Scientist: This site on a ProQ/FinO family protein from Morganellaceae mixes greasy helical side chains with lysines, arginines and glutamates. How can a nanobody cover the nonpolar surface while accommodating the charges around it?

The target sequence is: MAKHWTIFNEPEAKPLMIGIKEVMIAEVKDKGLDIPESHIKQGLRSYISRKTYLKALTLGGNRFDMNGRPKGEITPQQQALAKQMLVEWAKKIAM

The starting nanobody is: AVQLQASGGGFVQPGGSLRLSCAASGFTFSSRAMGWFRQAPGKEREFVSAIFGSSGSAYYADSVKGRFTISRDNSKNTVYLQMNSLRAEDTATYYCAAGVFPDKQDFAYDYWGQGTQVTVSS

Backbone model:
């Protein structure tokens, strides 16, 4: 997965677009890549579980597709939720 | 073993109300994001609402904002969905889920309940 979309190898995470899983699945089908849907789901879950991802959500701004292009925005509701989650994450060691 | 048991569905007239419950066991409830999704026959499963934290920060799909309220009771390991001003388009099987983030996207949720049927019809 990370070999095909380098955004997942970057040290700082970017907020992902709504619908990112479906767009990634469609690209796999279109290009005939050997990446099962289960691997896409697992990789996305791993990516969004990173502290850097949560931190990126707290800053607001754009969401991005798997090629690093802007696709949508973080809503104020999601930004506020991310700030609360960051506080609770700091109380825990790992997920 | 993780269990999520959704209940409270039924038949209701348009404009009516229902309250769904989802009782959880087998994980630390207070540390998990809880969400509600729904699926009508022949359609893709869609996000309804999610909640995180002991204070209950929540967000909603645009189609249900102002009509549905998600809440949780950590002492009972239960998440609720209060559904008001119900419409025929709300007819679906409603699923509760537990995950790491209150995301609109289903890949964030590891555990899923069996669902409860909500039917809105005159």
């Amino acid at each position: 997965m990370a070999k095909h979309w380098t955004i997942f190898n970057e040290p700082e995470a970017k907020p992902l677009m709504i619908g990112i899983k479906e767009v990634m699945i469609a690209e796999v089908k279109d290009k005939g890549l050997d990446i099962p849907e289960s691997h896409i789901k697992q990789g996305l879950r791993s990516y969004i579980s990173r502290k850097t991802y949560l931190k990126a959500l707290t800053l607001g701004g754009n969401r991005f597709d798997m090629n690093g292009r802007p696709k949508g925005e973080i809503t104020p509701q999601q930004q506020a939720l991310a700030k609360q989650m960051l506080v609770e994450w700091a109380k825990k060691i790992a997920m | 073993a993780v269990q999520l048991q959704a209940s409270g569905g039924g038949f209701v007239q348009p404009g009516g109300s229902l309250r769904l419950s989802c009782a959880a066991s087998g994980f630390t409830f207070s540390s998990r994001a809880m969400g509600w999704f729904r699926q009508a026959p022949g359609k893709e499963r869609e996000f309804v609402s999610a909640i995180f934290g002991s204070s209950g920060s929540a967000y909603y799909a645009d189609s249900v904002k102002g009509r549905f309220t998600i809440s949780r009771d950590n002492s009972k390991n239960t998440v609720y969905l209060q559904m008001n001003s119900l419409r025929a388009e709300d007819t679906a099987t409603y699923y509760c889920a537990a995950g790491v983030f209150p995301d609109k996207q289903d890949f964030a949720y590891d555990y899923w309940g069996q669902g409860t049927q909500v039917t809105v019809s005159s």

Colleague: We can compare substitutions, each against the best design so far, the parent sequence. Nothing here has been made or assayed; structures and outcomes alike are computed. Numbering is sequential along each chain, not by an antibody scheme.

Scientist: The first trial pairs F107Y and D110E in the binder's CDR3. Phe107 rests against target Ile20, Lys21, Leu44 and Ile48, and Asp110 forms a salt bridge with target Arg45. What's the verdict?

Colleague: Favourable: predicted binding improves, and both are kept. Tyr107 retains those contacts, adds target Lys41 and makes a backbone hydrogen bond to Arg45. Glu110 touches that arginine without the salt bridge. The tyrosine's reach may help, but neither substitution can be credited alone.

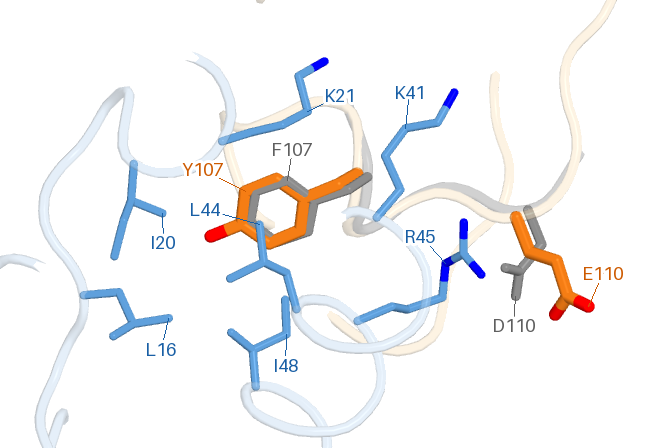
F107Y and D110E near target Lys41, Arg45 and Ile48, with old side chains gray, new ones orange and target residues blue. These views use one predicted model apiece and draw its polar contacts as dashes; the text counts only contacts that most of the models share.

Scientist: Binder Gln105 touches target Ile18 and hydrogen-bonds to the Gly19 backbone, while binder Ala108 grazes Arg45 and Ile48. Is the Q105I, A108D variant stronger or weaker?

Colleague: Far weaker, in the prediction. The pose differs: Ile105 meets target Met85, and Asp108 takes over the Ile18 and Gly19 contacts. That puts it near target Glu22, so repulsion may contribute, though the substitutions aren't separated.

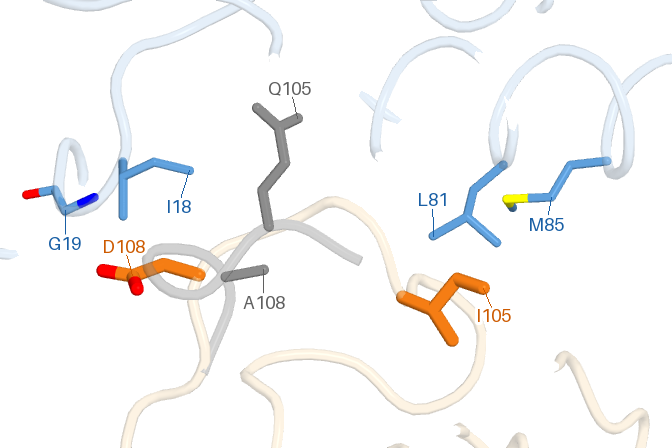
Q105I and A108D with target Ile18, Gly19 and Met85, the old binder laid onto the new pose.

Scientist: In CDR2, Phe52 lies against target Met85 and Glu88. Would F52M hurt binding?

Colleague: No real effect is predicted, and the parent sequence stays. Met52 contacts target Leu81, Gln84 and Met85, while binder Pro102 loses Met85. Another large nonpolar side chain apparently covers this helix adequately.

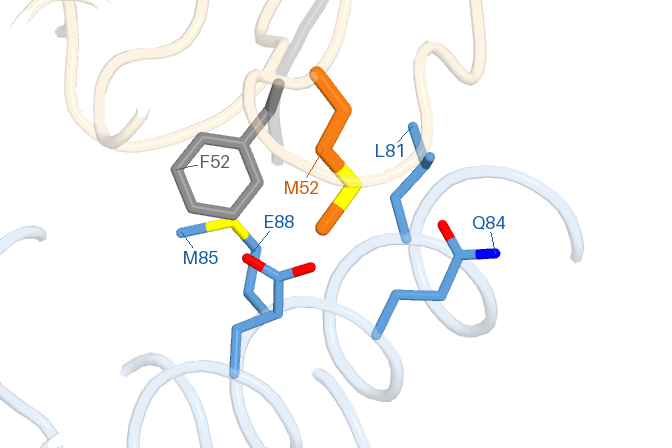
F52M beside target Leu81, Gln84, Met85 and Glu88.

Scientist: In CDR3, Phe101 touches target Leu54 and Met85. How does F101L look?

Colleague: Promising: modelled binding improves, so it is carried forward. Leu101 sits against target Ile48, Tyr53 and Met85, and binder Val100 gains Arg45 and Ile48. The smaller hydrophobe may let the loop settle more closely.

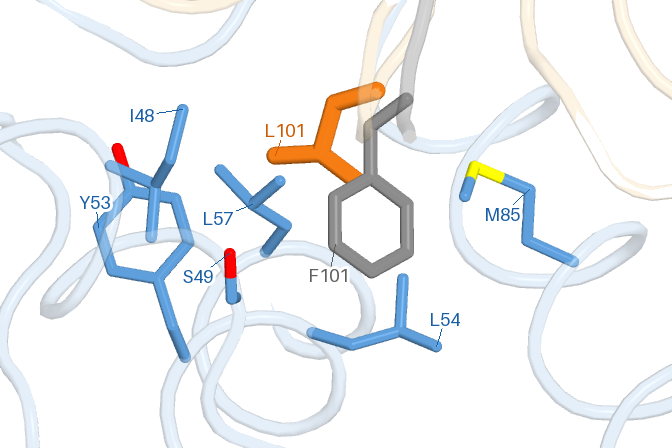
F101L among target Ile48, Tyr53, Leu54 and Met85.

Scientist: With binder Val100 now against target Arg45 and Ile48, is V100E a gain-of-affinity substitution?

Colleague: No, it reduces predicted affinity. Glu100 forms a salt bridge with target Lys92 instead, which probably doesn't repay the lost packing and the cost of stripping water from a carboxylate.

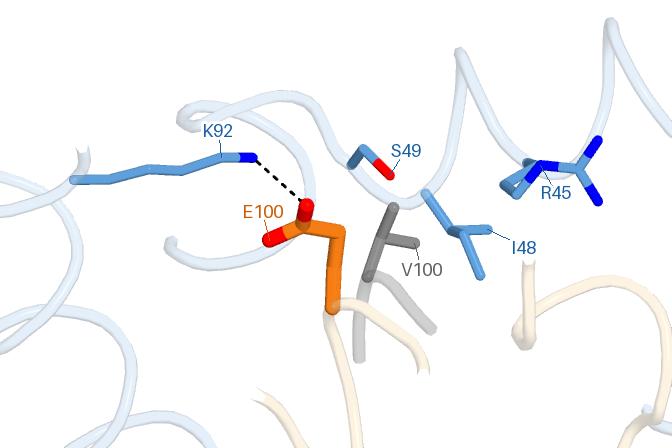
V100E with target Arg45, Ile48 and Lys92.

Scientist: Ser31 in CDR1 only brushes target Lys92. After S31A, does binding go down?

Colleague: No, it is expected to stay level, and serine remains. Alanine makes the same glancing contact, suggesting the hydroxyl contributes little.

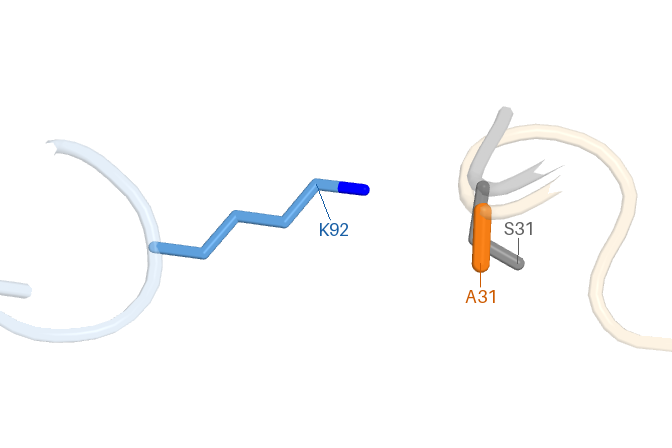
S31A near target Lys92.

Scientist: Lys104 in CDR3 leans on target Ile18. What's the verdict on K104F?

Colleague: Unfavourable, with weaker predicted binding. Phenylalanine touches the same isoleucine, so the contacts don't explain the loss.

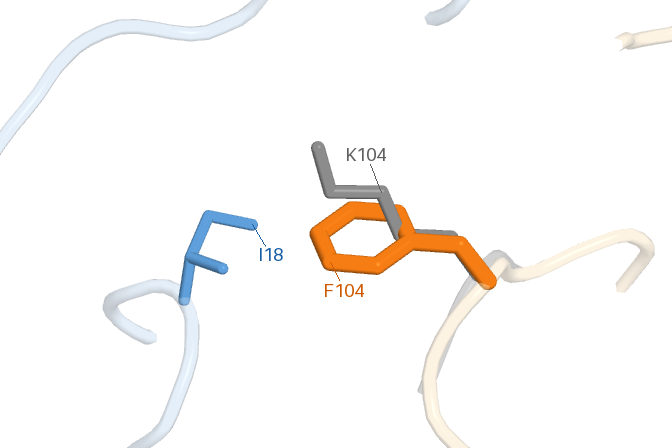
K104F beside target Ile18.

Scientist: Binder Tyr109 hardly reaches target Arg45. Is Y109S stronger or weaker than the parent sequence?

Colleague: Much weaker by prediction, with no reliable placement on the target. So slight a contact can't account for that; perhaps the ring supports the shape of CDR3.

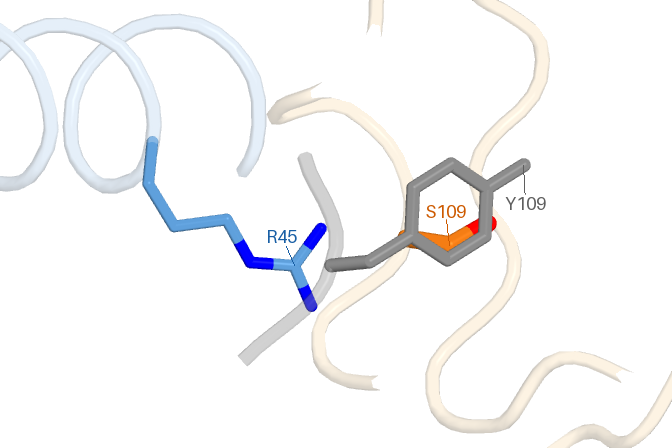
Y109S with target Arg45.

Scientist: Asp103 in CDR3 just skims target Gln78. Would D103Y hurt?

Colleague: No, it's predicted to help, and it joins the parent sequence. Tyr103 lies against target Ile48 and Met85 and hydrogen-bonds to the Ile48 backbone, plausibly anchoring the loop between helices. The pose shifts too. Binder Phe52 gains target Gln84, and binder Ser54 gains a backbone hydrogen bond to Glu88. Binder Tyr59 leaves target Gln77, binder Val100 leaves Arg45 and Ile48, and framework Glu44 approaches the like-charged target Glu22.

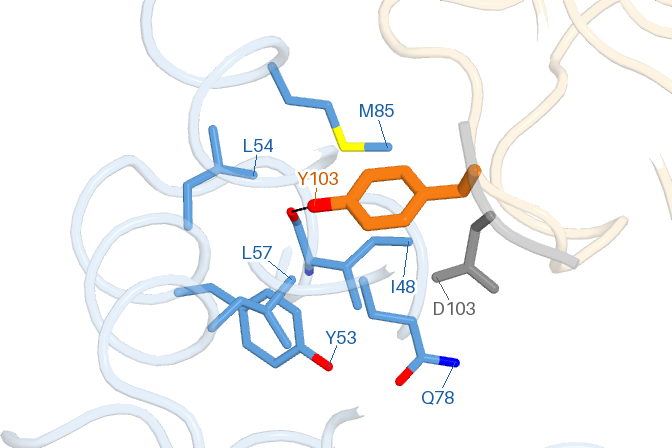
D103Y with target Ile48, Gln78 and Met85.

Scientist: Binder Tyr107 now contacts target Lys21, Lys41, Leu44 and Ile48, with its backbone bond to Arg45. How does Y107L look?

Colleague: Poor; computed binding deteriorates sharply. Leu107 keeps only Leu44 and Ile48, and CDR2's hydrogen bonds rearrange. Leucine seems too short to span both the hydrophobic patch and the lysines' carbon chains.

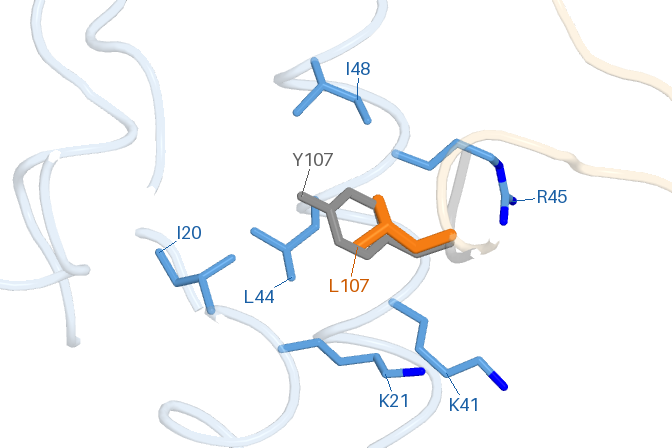
Y107L among target Lys21, Lys41, Leu44 and Ile48.

Scientist: Binder Tyr103 touches target Ile48 and Met85 and bonds to the Ile48 backbone. Does Y103M gain affinity?

Colleague: No, predicted affinity falls greatly. Met103 touches both residues but loses the hydrogen bond. Nonpolar contact alone appears insufficient, and the hydroxyl, the rigid ring or both probably matter.

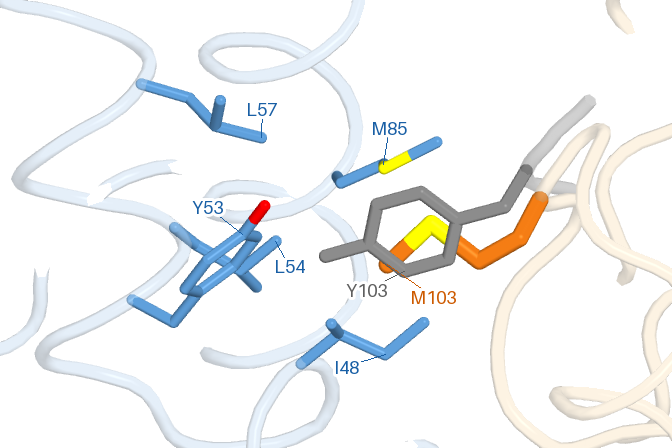
Y103M near target Ile48 and Met85.

Scientist: Binder Ser54 hydrogen-bonds to target Glu88 and touches Lys91, while binder Tyr107 covers the patch around Leu44. What happens to binding after S54E with Y107D?

Colleague: It goes far down in the prediction, and no dependable pose emerges. Glu54 might repel target Glu88, and Asp107 would put charge on nonpolar surface, but this trial can't divide the blame.

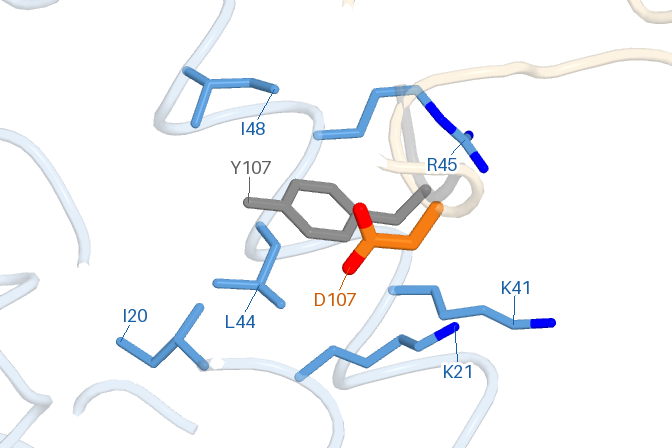
Y107D near target Lys21, Leu44 and Ile48, the variant laid onto the earlier design's pose.

Scientist: Binder Phe52 now spans target Leu81, Gln84, Met85 and Glu88. What's the verdict on F52T?

Colleague: Very unfavourable, with far weaker modelled binding. Thr52 reaches only Glu88. Since methionine is tolerated in an earlier parent sequence, nonpolar bulk seems more important here than aromaticity.

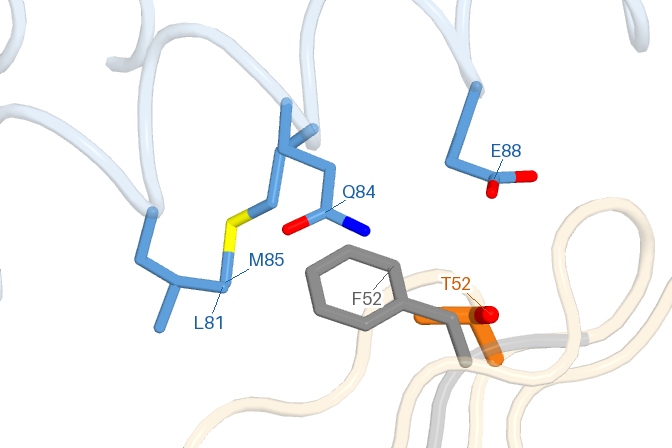
F52T beside target Leu81, Gln84, Met85 and Glu88.

Scientist: Y107K replaces the binder ring lying against target Lys21, Lys41, Leu44 and Ile48. Stronger or weaker?

Colleague: Far weaker, as computed, with no trustworthy pose. Lysine lacks the flat face and would probably be repelled by the target's nearby positive charges.

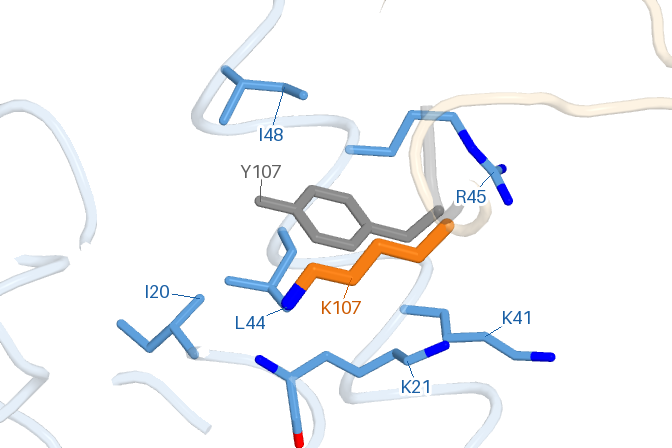
Y107K near target Lys21, Lys41 and Arg45, the variant laid onto the earlier design's pose.

Scientist: Would S54Y hurt, given binder Ser54's hydrogen bonds to target Glu88 and contact with Lys91?

Colleague: No, little change is expected, and serine stays. Tyr54 keeps the backbone bond and lies along target Glu88, Lys91 and Lys92. Added packing may offset the lost side-chain bond.

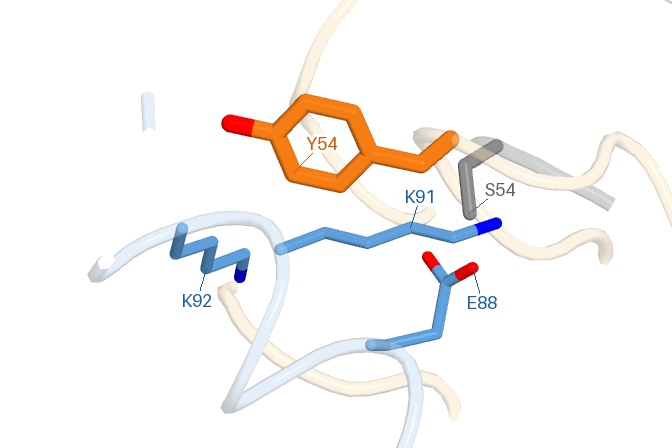
S54Y with target Glu88, Lys91 and Lys92.

Scientist: How does Y107D look alone, replacing the binder tyrosine on target Leu44, Ile48 and the flanking lysines?

Colleague: Poor; predicted binding deteriorates severely, and the placement is uncertain even without S54E. Despite its positive surroundings, this patch apparently needs nonpolar coverage more than an opposite charge.

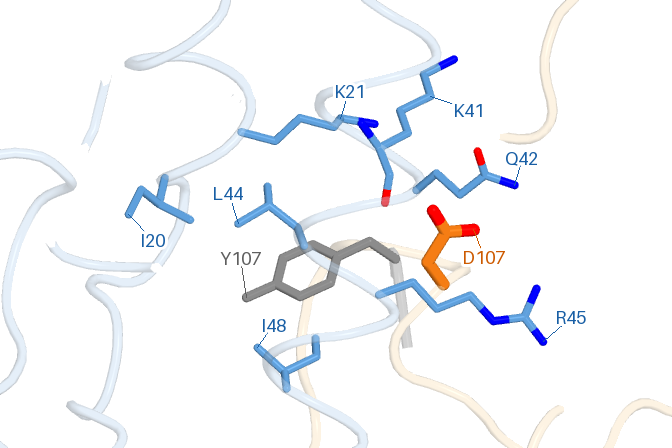
Y107D with target Lys21, Lys41, Leu44, Arg45 and Ile48.

Scientist: Binder Val100 now touches target Lys92, and binder Pro102 touches Met85. Does V100E with P102Y gain affinity?

Colleague: No, modelled affinity drops steeply. Glu100 makes a backbone hydrogen bond to Lys92, Tyr102 still meets Met85, and binder Tyr103 adds target Tyr53 and Leu57. Those contacts don't explain the drop. Losing proline may loosen the loop, but V100E is also unfavourable alone in the earlier pose, so either could contribute.

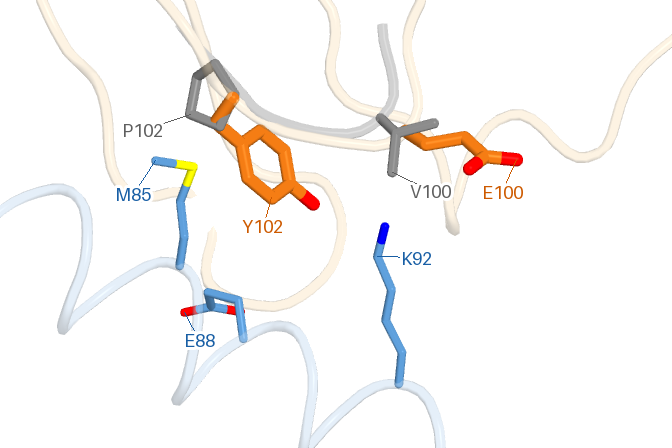
V100E and P102Y near target Met85, Glu88 and Lys92.

Scientist: Y107W changes the binder ring contacting target Lys21, Lys41, Leu44 and Ile48. Which way does binding go?

Colleague: Down, in the prediction, though less than with leucine, lysine or aspartate. Trp107 keeps those contacts and the backbone bond, and adds packing against target Arg45. However, binder Asp106 loses its salt bridge to target Lys21, so the larger ring may disturb its neighbour.

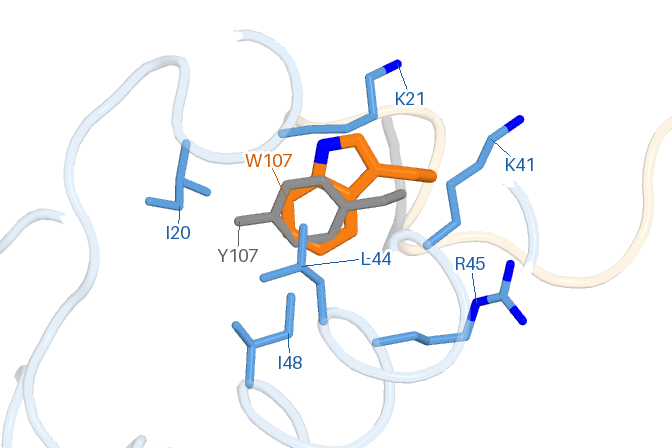
Y107W among target Lys21, Lys41, Leu44, Arg45 and Ile48.

Scientist: Which design ranks best overall?

Colleague: The one carrying F101L, D103Y, F107Y and D110E. It is predicted to bind far better than the start, with a confidently modelled interface.

Its sequence is: AVQLQASGGGFVQPGGSLRLSCAASGFTFSSRAMGWFRQAPGKEREFVSAIFGSSGSAYYADSVKGRFTISRDNSKNTVYLQMNSLRAEDTATYYCAAGVLPYKQDYAYEYWGQGTQVTVSS

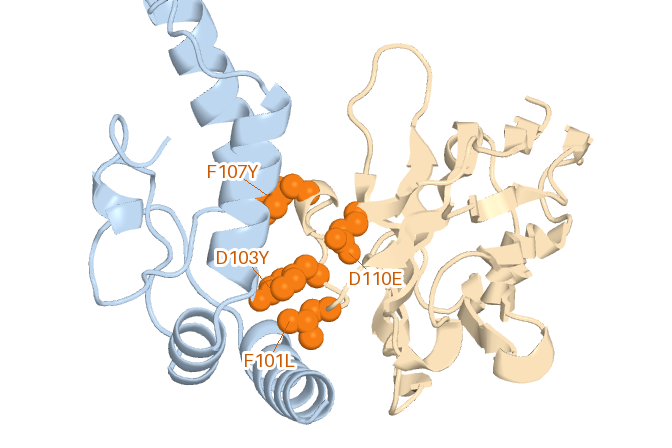
The final complex, with the target pale blue, the binder pale orange and side chains differing from the start as orange spheres.

Scientist: So what does this target want from a binder?

Colleague: The predictions favour a CDR3 with two tyrosines at the interface: Tyr107 across target Leu44, Ile48 and the adjacent lysines, and Tyr103 against Ile48 and Met85, bonded to the target backbone. They prefer leucine to phenylalanine at binder position 101, and a large nonpolar side chain at 52 along the Met85 helix. Binder Asp106 and the CDR2 serines supply polar contacts, while positions 31 and 54 tolerate alanine and tyrosine respectively.

They also favour keeping binder Lys104 and Tyr109, despite their modest contacts. What they disfavour in the binder is charge or a poorly sized hydrophobe at 107, methionine at 103, threonine at 52, glutamate at 100, and Q105I with A108D. A nearby target charge is, in these models, a poor reason to give up good nonpolar packing.